The target was a DUF1223 domain-containing protein: MSFTRRTFSAFSLGAVFAPGSLVAQSAGTQQSGALPLTVVELFTSQGCSSCPAADALMLEMSKQANVISLTFPVEIWDYVGWKDTLAKPAFTKRQKAYAAMVAGKRIYTPQAIVNGRAHCVGSDISALTRLKTSTARDAGAKLGVEKTADGWVATVAAGSDAAQAARLILLPLISRQTVKIGRGENSGRTVTYGNVVREIVDLGVLGAVERKVQIAAKDVVTDGADGFALLVQAGTTDAPAAVLTAALVDSASRS

The starting design was a 63-residue minibinder: MKKPFKRSDKISEDGKYAPATLVETGKKYRYNLTKNFAPGTVVLEDEDDNEYAIPESVVEDEN

Predicted complex (target, then binder):
């Protein structure tokens, strides 16, 4: 009786130590350090007078090795006399999809979504700090990104059966963008954005086996993008759920 | 100058809602008079029950 338990334990522990721990909770990010990865998606608008403080905070948070902050300009204030020059309908649609999943359909700016699981006012440092802890990633996926001669290869693998249905999402972005706002509530202000998303590209589900995805250099320069993010995200485009892992790649400086 | 939303003074029978219209398009919304989740804002609901916190400054009362 005790031999069965002891033999099973030794075999399982010895055989699974490296693969199990590597698969279960390994971050597929370019960040160093031991802290869990946090992905913050900020929905913001040039027409929103309370947004500049959140926009500045995202720049500061992006300096943390374990934080990927992403800026999604939205259209919901375009009627206040200044049309956001960086907004796209797809970003507004993503905000609405998140609001239905995690915010009781509440849509506002600045609205931060943390790890795809919770929302707060994007300038609320106390709330962001609490949510980084309380939304720490679930059992995840592996994501690696390697540069090639013609672009990059992303390698993804589900860490669980549930993660097989997660989607790989490509986000071409401008790492730093300054805008002078000409009219509206922010008239005369200059706002600097970090990691301003230019496009949302759904690269499909992870599946049961490790998947290699080619990312051509020409596909990550949309609207002057100089980098990209990859998200591995549970749910669907219309019902986004937890961000399982992510990577941020600077396509201009990494050879 | 022109505010994007006009709010009716005709409050619903349950006291919860006042009609609003986006001036540019004529699209119908309603203000939820029972909710406030940010200072200086009002809550606007669309046809799909999405709740928007919008600045009071963009609303003009019809009266």
């Amino acid at each position: 009786m005790s031999f069965t338990r002891r033999t099973f334990s030794a075999f399982s522990l010895g055989a699974v130590f490296a693969p199990g721990s590597l698969v279960a909770q390994s971050a597929g990010t370019q960040q160093s350090g031991a802290l869990p990865l946090t992905v913050v998606e900020l929905f913001t608008s040039q027409g929103c007078s309370s947004c500049p403080a959140a926009d500045a905070l995202m720049l500061e948070m992006s300096k943390q090795a374990n934080v990927i902050s992403l800026t999604f300009p939205v259209e919901i204030w375009d009627y206040v006399g200044w049309k956001d020059t960086l907004a796209k309908p797809a970003f507004t649609k993503r905000q609405k999809a998140y609001a239905a999943m995690v915010a009781g359909k509440r849509i506002y700016t600045p609205q931060a979504i943390v790890n795809g699981r919770a929302h707060c006012v994007g300038s609320d440092i106390s709330a962001l700090t609490r949510l980084k802890t309380s939304t720490a990633r679930d059992a995840g996926a592996k994501l690696g990104v390697e540069k090639t001669a013609d672009g990059w290869v992303a390698t993804v693998a589900a860490g669980s059966d549930a993660a097989q249905a997660a989607r790989l999402i490509l986000l071409p972005l401008i790492s730093r963008q300054t805008v002078k706002i000409g009219r509206g509530e922010n008239s005369g202000r200059t706002v600097t954005y970090g990691n301003v998303v230019r496009e949302i590209v759904d690269l499909g589900v992870l599946g049961a086996v490790e998947r290699k995805v080619q990312i051509a250099a020409k596909d990550v320069v949309t609207d002057g993008a100089d980098g990209f993010a990859l998200l591995v995200q549970a749910g669907t485009t219309d019902a986004p759920a937890a961000v399982l892992t992510a990577a941020l790649v600077d396509s201009a400086s990494r050879s | 100058m022109k505010k994007p939303f006009k709010r009716s003074d005709k409050i619903s029978e349950d006291g919860k809602y006042a009609p609003a219209t986006l001036v540019e398009t004529g699209k119908k919304y309603r203000y939820n008079l029972t909710k406030n989740f940010a200072p200086g804002t009002v809550v606007l609901e669309d046809e799909d029950d999405n709740e928007y916190a919008i600045p009071e400054s963009v609303v003009e009362d019809e009266n």

Every structure and every effect on binding below was predicted by computation rather than measured.

## Step 1: F37Y/E51W

Against the starting design, the F37Y/E51W variant tied on predicted affinity. The binder's loop residue Tyr37 added a hydrogen bond to target Arg106, and Trp51, on its fifth strand, added one to the backbone of target Gly104. However, binder Ala53 lost its backbone bond to target Ile107, perhaps cancelling those gains. Neither swap was kept.

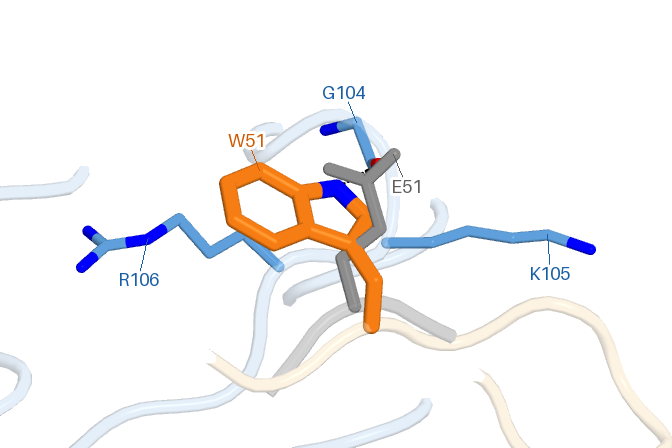
E51W near target Gly104, Lys105 and Arg106, with the old side chain gray, the new one orange and target residues blue. Only one of the repeated predictions is pictured each time, with dashes for its possible hydrogen bonds; only those that persist from model to model count as bonds in the text.

## Step 2: N50F/V58A

With N50F/V58A, the modelled association with the target seemed to improve greatly. On the binder's fifth strand, Asn50 had touched only target Ile107, whereas Phe50 also reached Lys96, Ala99, Ala100 and Lys105. Alanines, isoleucine and the hydrocarbon stems of lysines can make a good seat for an aromatic ring.

Binder Asp46 gained a salt bridge to target Lys96, while loop residue Ala58 gave up valine's faint contact with target Tyr79 and Val80. Burying the ring was the likelier cause, though the swaps were not separated. This became the working design.

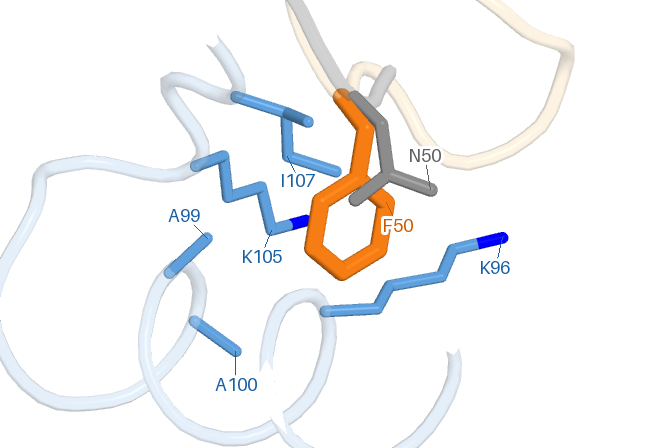
N50F among target Lys96, Ala99, Ala100, Lys105 and Ile107.

## Step 3: A53I

A53I was a predicted winner for binding the target. This fifth-strand position kept its backbone hydrogen bond to target Ile107, and the larger side chain now rested against Arg106 and Tyr108. Isoleucine suits strands, and it probably filled space that alanine had left open. The swap was carried forward.

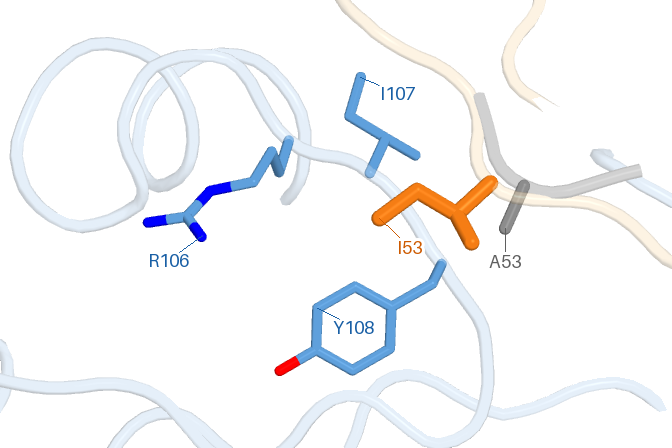
A53I beside target Arg106, Ile107 and Tyr108.

## Step 4: I53W

Against the working design, the I53W variant lost on computed affinity. Tryptophan met the same target residues as isoleucine, but binder Phe37 lost its contact with target Arg106. The bulky ring may have crowded that shared surface. Ile53 stayed.

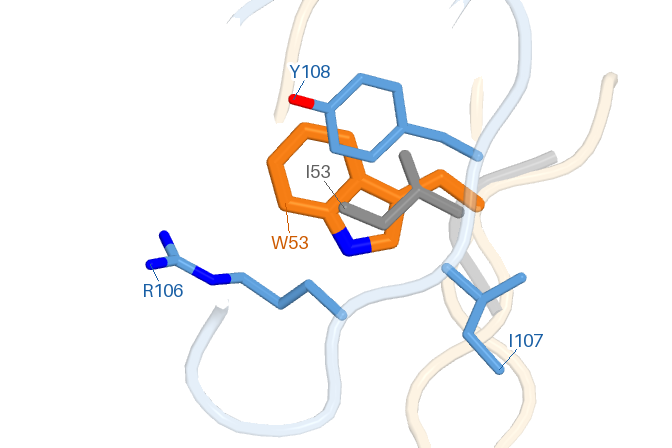
I53W beside target Arg106, Ile107 and Tyr108.

## Step 5: E24L/I54V

With E24L/I54V, the predicted association seemed to hold. In a binder loop, Leu24 lay against target Tyr79 as glutamate had, and on the fifth strand Val54 preserved the contact with target Trp77. Neither swap found a new partner, and neither was kept.

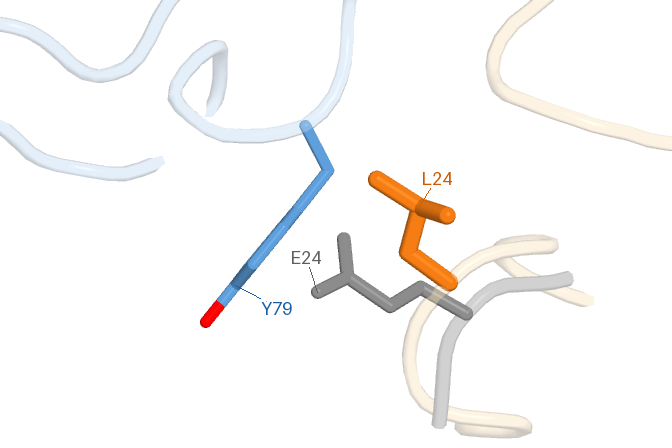
E24L next to target Tyr79.

## Step 6: D46E

D46E came out a loser for predicted binding. Both acids, on the binder's fourth strand, formed a salt bridge with target Lys96, so the contacts did not explain the drop. The longer, more flexible glutamate may have been costlier to hold in place. Asp46 remained.

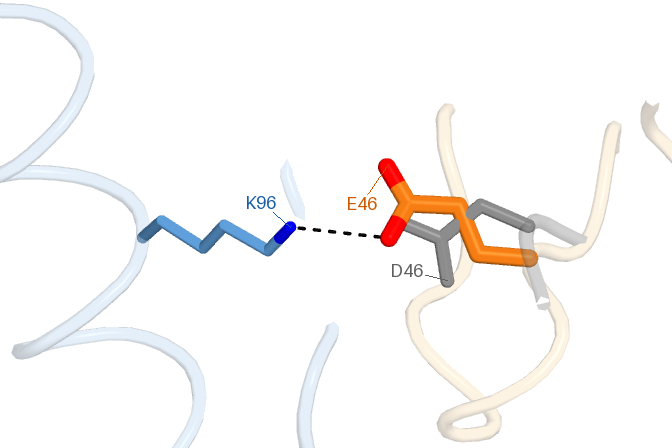
D46E facing target Lys96.

## Step 7: F37L/E51V

The F37L/E51V variant lost heavily to the working design on modelled affinity. Binder Leu37 had no lasting contact with target Arg106, while Val51 still touched that arginine and kept the backbone bonds to target Lys105 and Ile107. Arginine pairs well with both aromatic rings and acids, so either removal could have hurt. Both swaps were dropped.

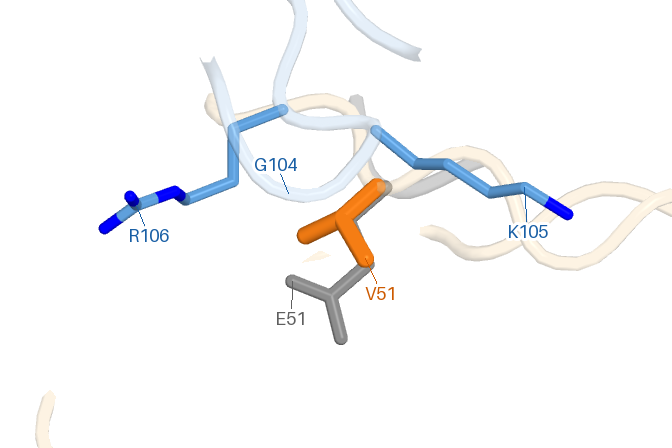
E51V near target Gly104, Lys105 and Arg106.

## Step 8: E24G/A58V

With E24G/A58V, the computed association seemed to deteriorate. Having no side chain, binder Gly24 lost the contact with target Tyr79, and the restored Val58 only grazed target Trp77. Glycine may also have loosened its loop, but neither swap could be blamed alone. The working design stood.

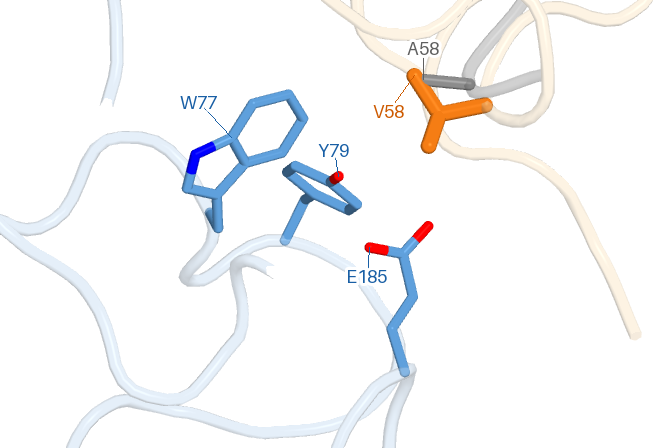
A58V near target Trp77, Tyr79 and Glu185.

## Step 9: E24F

E24F was neutral for predicted binding. The ring spread over target Asp78, Tyr79 and Val80, and binder Val23 also reached Val80, but binder Leu22 came away from Tyr79. The swap apparently traded one patch of contact for another, and it was not adopted.

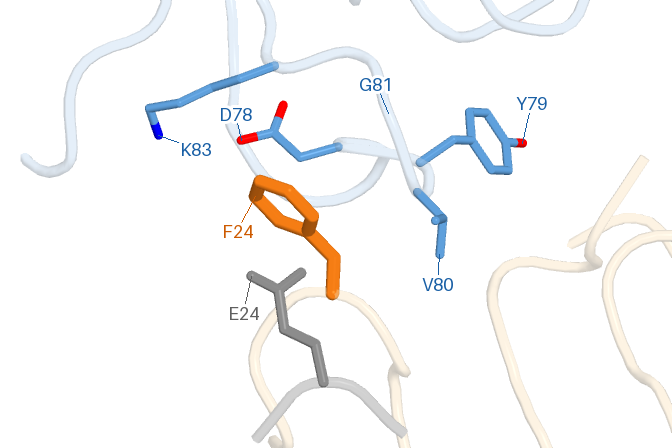
E24F along target Asp78, Tyr79 and Val80.

## Step 10: F50I/Y52F

Against the working design, the F50I/Y52F variant lost badly on expected affinity. Binder Ile50 no longer reached target Lys96, while Phe52, on the same strand, touched target Ile107 as tyrosine had. Binder Asp48 exchanged its backbone hydrogen bond to target Lys105 for a salt bridge with Lys96. Poorer filling at position 50 was a plausible cause, though the missing tyrosine hydroxyl could have contributed. The pair was discarded.

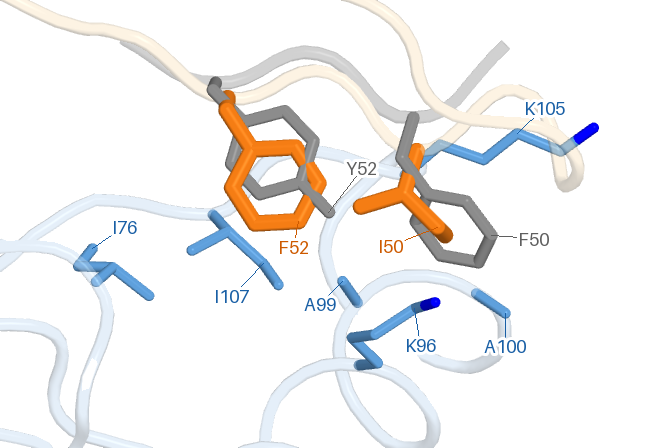
F50I/Y52F among target Ile76, Lys96, Ala99, Ala100, Lys105 and Ile107.

## Step 11: L22N/F37Y

With L22N/F37Y, the modelled association seemed to improve. On the binder's second strand, Asn22 let go of target Tyr79. Binder Tyr37 stayed against target Arg106, and binder Phe5 gained contact with target Trp77. A small resettling along the target loop may have helped, but neither swap was tried alone, and F37Y had only tied when paired with E51W. Both swaps entered the working design.

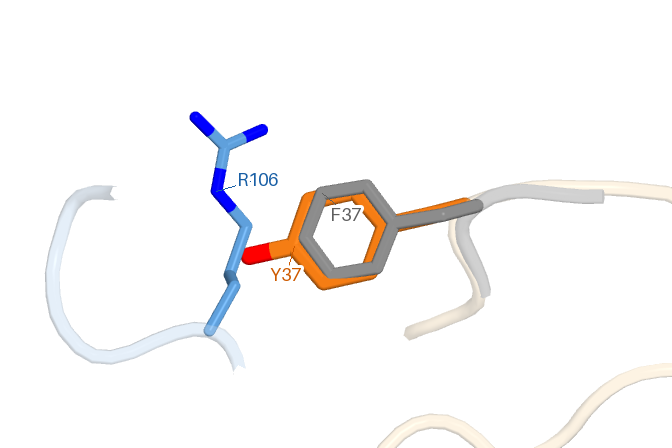
F37Y beside target Arg106.

## Step 12: F50Q/I54K

F50Q/I54K was a heavy loser for predicted binding. The variant could not be placed reliably on the target, so its contacts were unknown. Polar side chains had replaced both the ring lying by target Ala99 and Ala100 and the isoleucine against target Trp77, probably weakening the fifth strand's hydrophobic grip. Neither was retained.

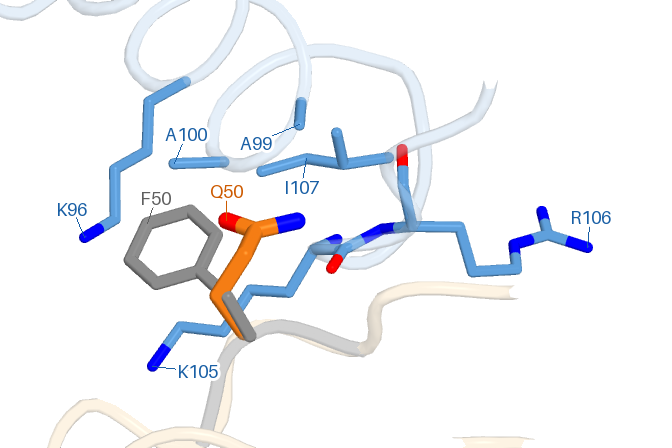
F50Q, with the variant laid onto the earlier design's pose, near target Lys96, Ala99, Ala100 and Ile107.

## Step 13: A58W

The A58W variant tied with the working design on computed affinity. Where alanine had only brushed target Trp77, binder Trp58 contacted Trp77, Val80 and Glu185, hydrogen bonding to the last. The binder shifted, bringing its Pro4 onto target Val80, but its Phe5 and Pro55 left target Trp77 and its Tyr52 left target Ile76. Gains and losses appeared to balance, and Ala58 stayed.

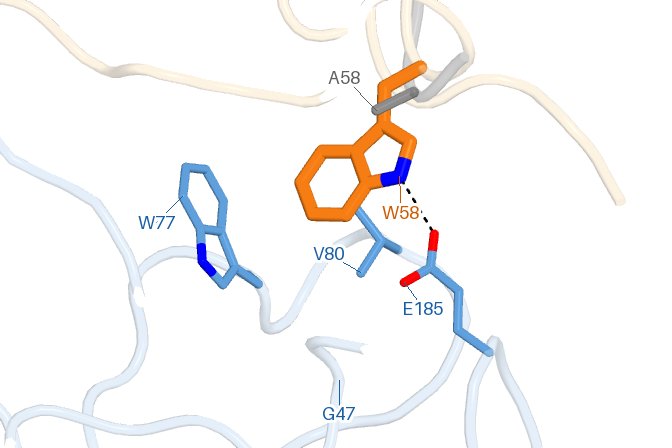
A58W near target Trp77, Val80 and Glu185.

## Step 14: F50Q

With F50Q alone, the predicted association seemed to deteriorate sharply. Binder Gln50 still touched target Lys96 and Ile107 but lost Ala99, Ala100 and Lys105, and binder Phe5 slipped off target Trp77. This step isolated position 50 and suggested that a flexible polar amide could not replace a broad nonpolar ring. Phe50 was retained.

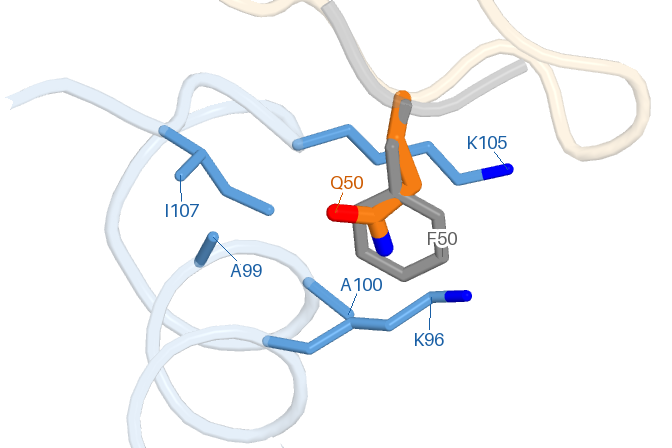
F50Q among target Lys96, Ala99, Ala100, Lys105 and Ile107.

## Step 15: E24L/A58F

E24L/A58F counted as neutral for modelled binding. Binder Leu24 settled against target Val80, and Phe58 reached target Trp77, Tyr79 and Glu185. Binder Met1 picked up target Arg183, but binder Pro55 again lost Trp77, suggesting that large rings at position 58 competed with an existing contact. The swaps were set aside.

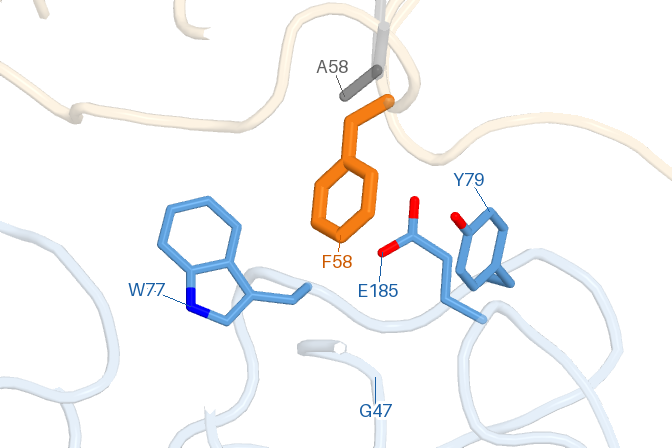
A58F near target Trp77, Tyr79 and Glu185.

## Step 16: F5L/F50D

Against the working design, the F5L/F50D variant lost by a wide margin on predicted affinity. The binder shifted, and its first-strand Leu5 met target Tyr79 instead of Trp77. Binder Asp50 formed a salt bridge with target Lys96 and still touched Ile107, but left Ala99, Ala100 and Lys105. The charge pair probably could not repay the lost nonpolar burial, although F5L may have shared the blame. Both swaps were rejected.

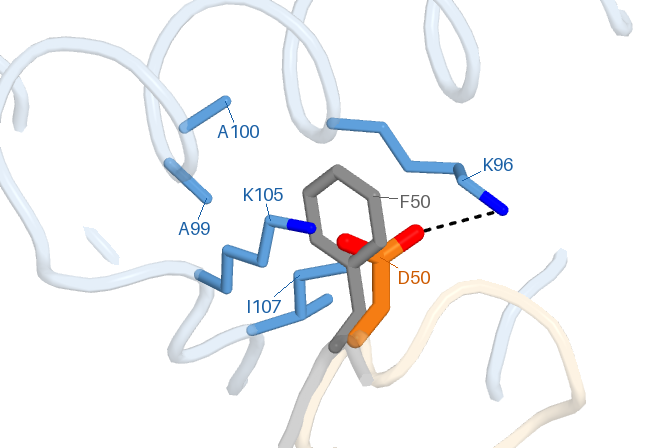
F50D among target Lys96, Ala99, Ala100, Lys105 and Ile107.

## Step 17: E24L

With E24L, the computed association seemed to hold. Binder Glu24 had only skimmed target Asp78, Tyr79 and Val80, whereas leucine leaned on Asp78, and binder Met1 reached target Arg183. Nonpolar contact with these charged residues presumably offered little, and the swap was not kept.

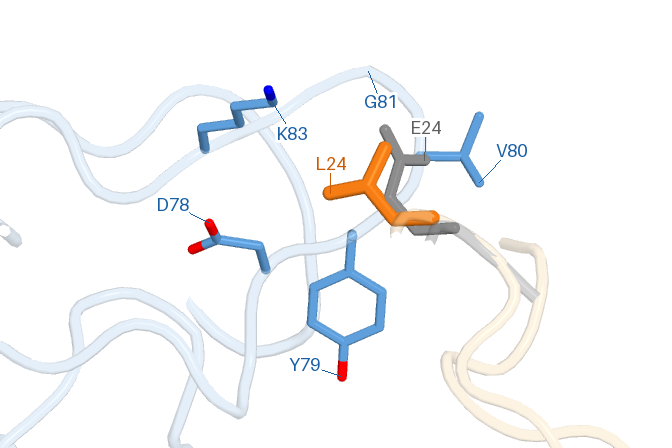
E24L along target Asp78, Tyr79 and Val80.

## What the predictions favored

The best design was the one from step 11, carrying L22N/F37Y/N50F/A53I/V58A: MKKPFKRSDKISEDGKYAPATNVETGKKYRYNLTKNYAPGTVVLEDEDDFEYIIPESAVEDEN

Its interface was modelled with confidence, and its predicted binding was far better than the starting design's.

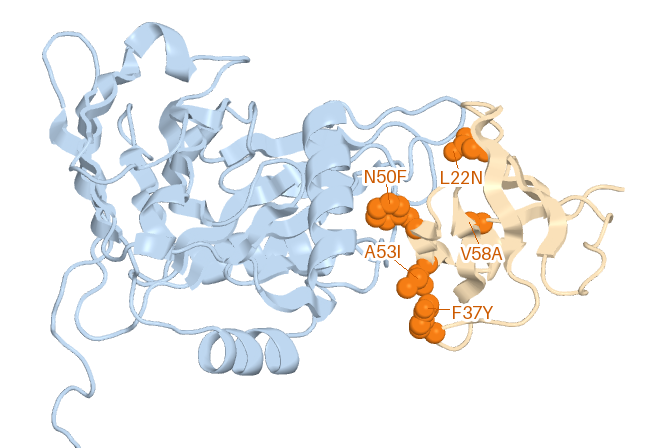
The whole final complex, with the target pale blue, the binder pale orange and side chains that differ from the start as orange spheres.

The predictions favored a binder whose fifth strand paired with the target's backbone, through Glu51 to target Lys105 and Ile107 and through Ile53 to Ile107. The clearest side-chain preference was for phenylalanine at binder position 50, covering target Lys96, Ala99, Ala100, Lys105 and Ile107. Position 53 did best with a medium-sized hydrophobic residue against target Arg106 and Tyr108, with isoleucine ahead of both alanine and tryptophan.

Around that strand, the favored binder had an aromatic residue at position 37 beside target Arg106 and the short acid Asp46 opposite target Lys96. Its nonpolar Phe5, Ile54 and Pro55 gathered around target Trp77, though their separate contributions were not established.

The predictions argued against glutamine at binder position 50, tryptophan at 53 and glutamate at 46. Paired swaps also cautioned against isoleucine or aspartate at 50, lysine at 54, glycine at 24, and removing the ring at 37 together with the acid at 51. Large hydrophobic residues at 24 and 58 could make extra contacts but brought no predicted gain.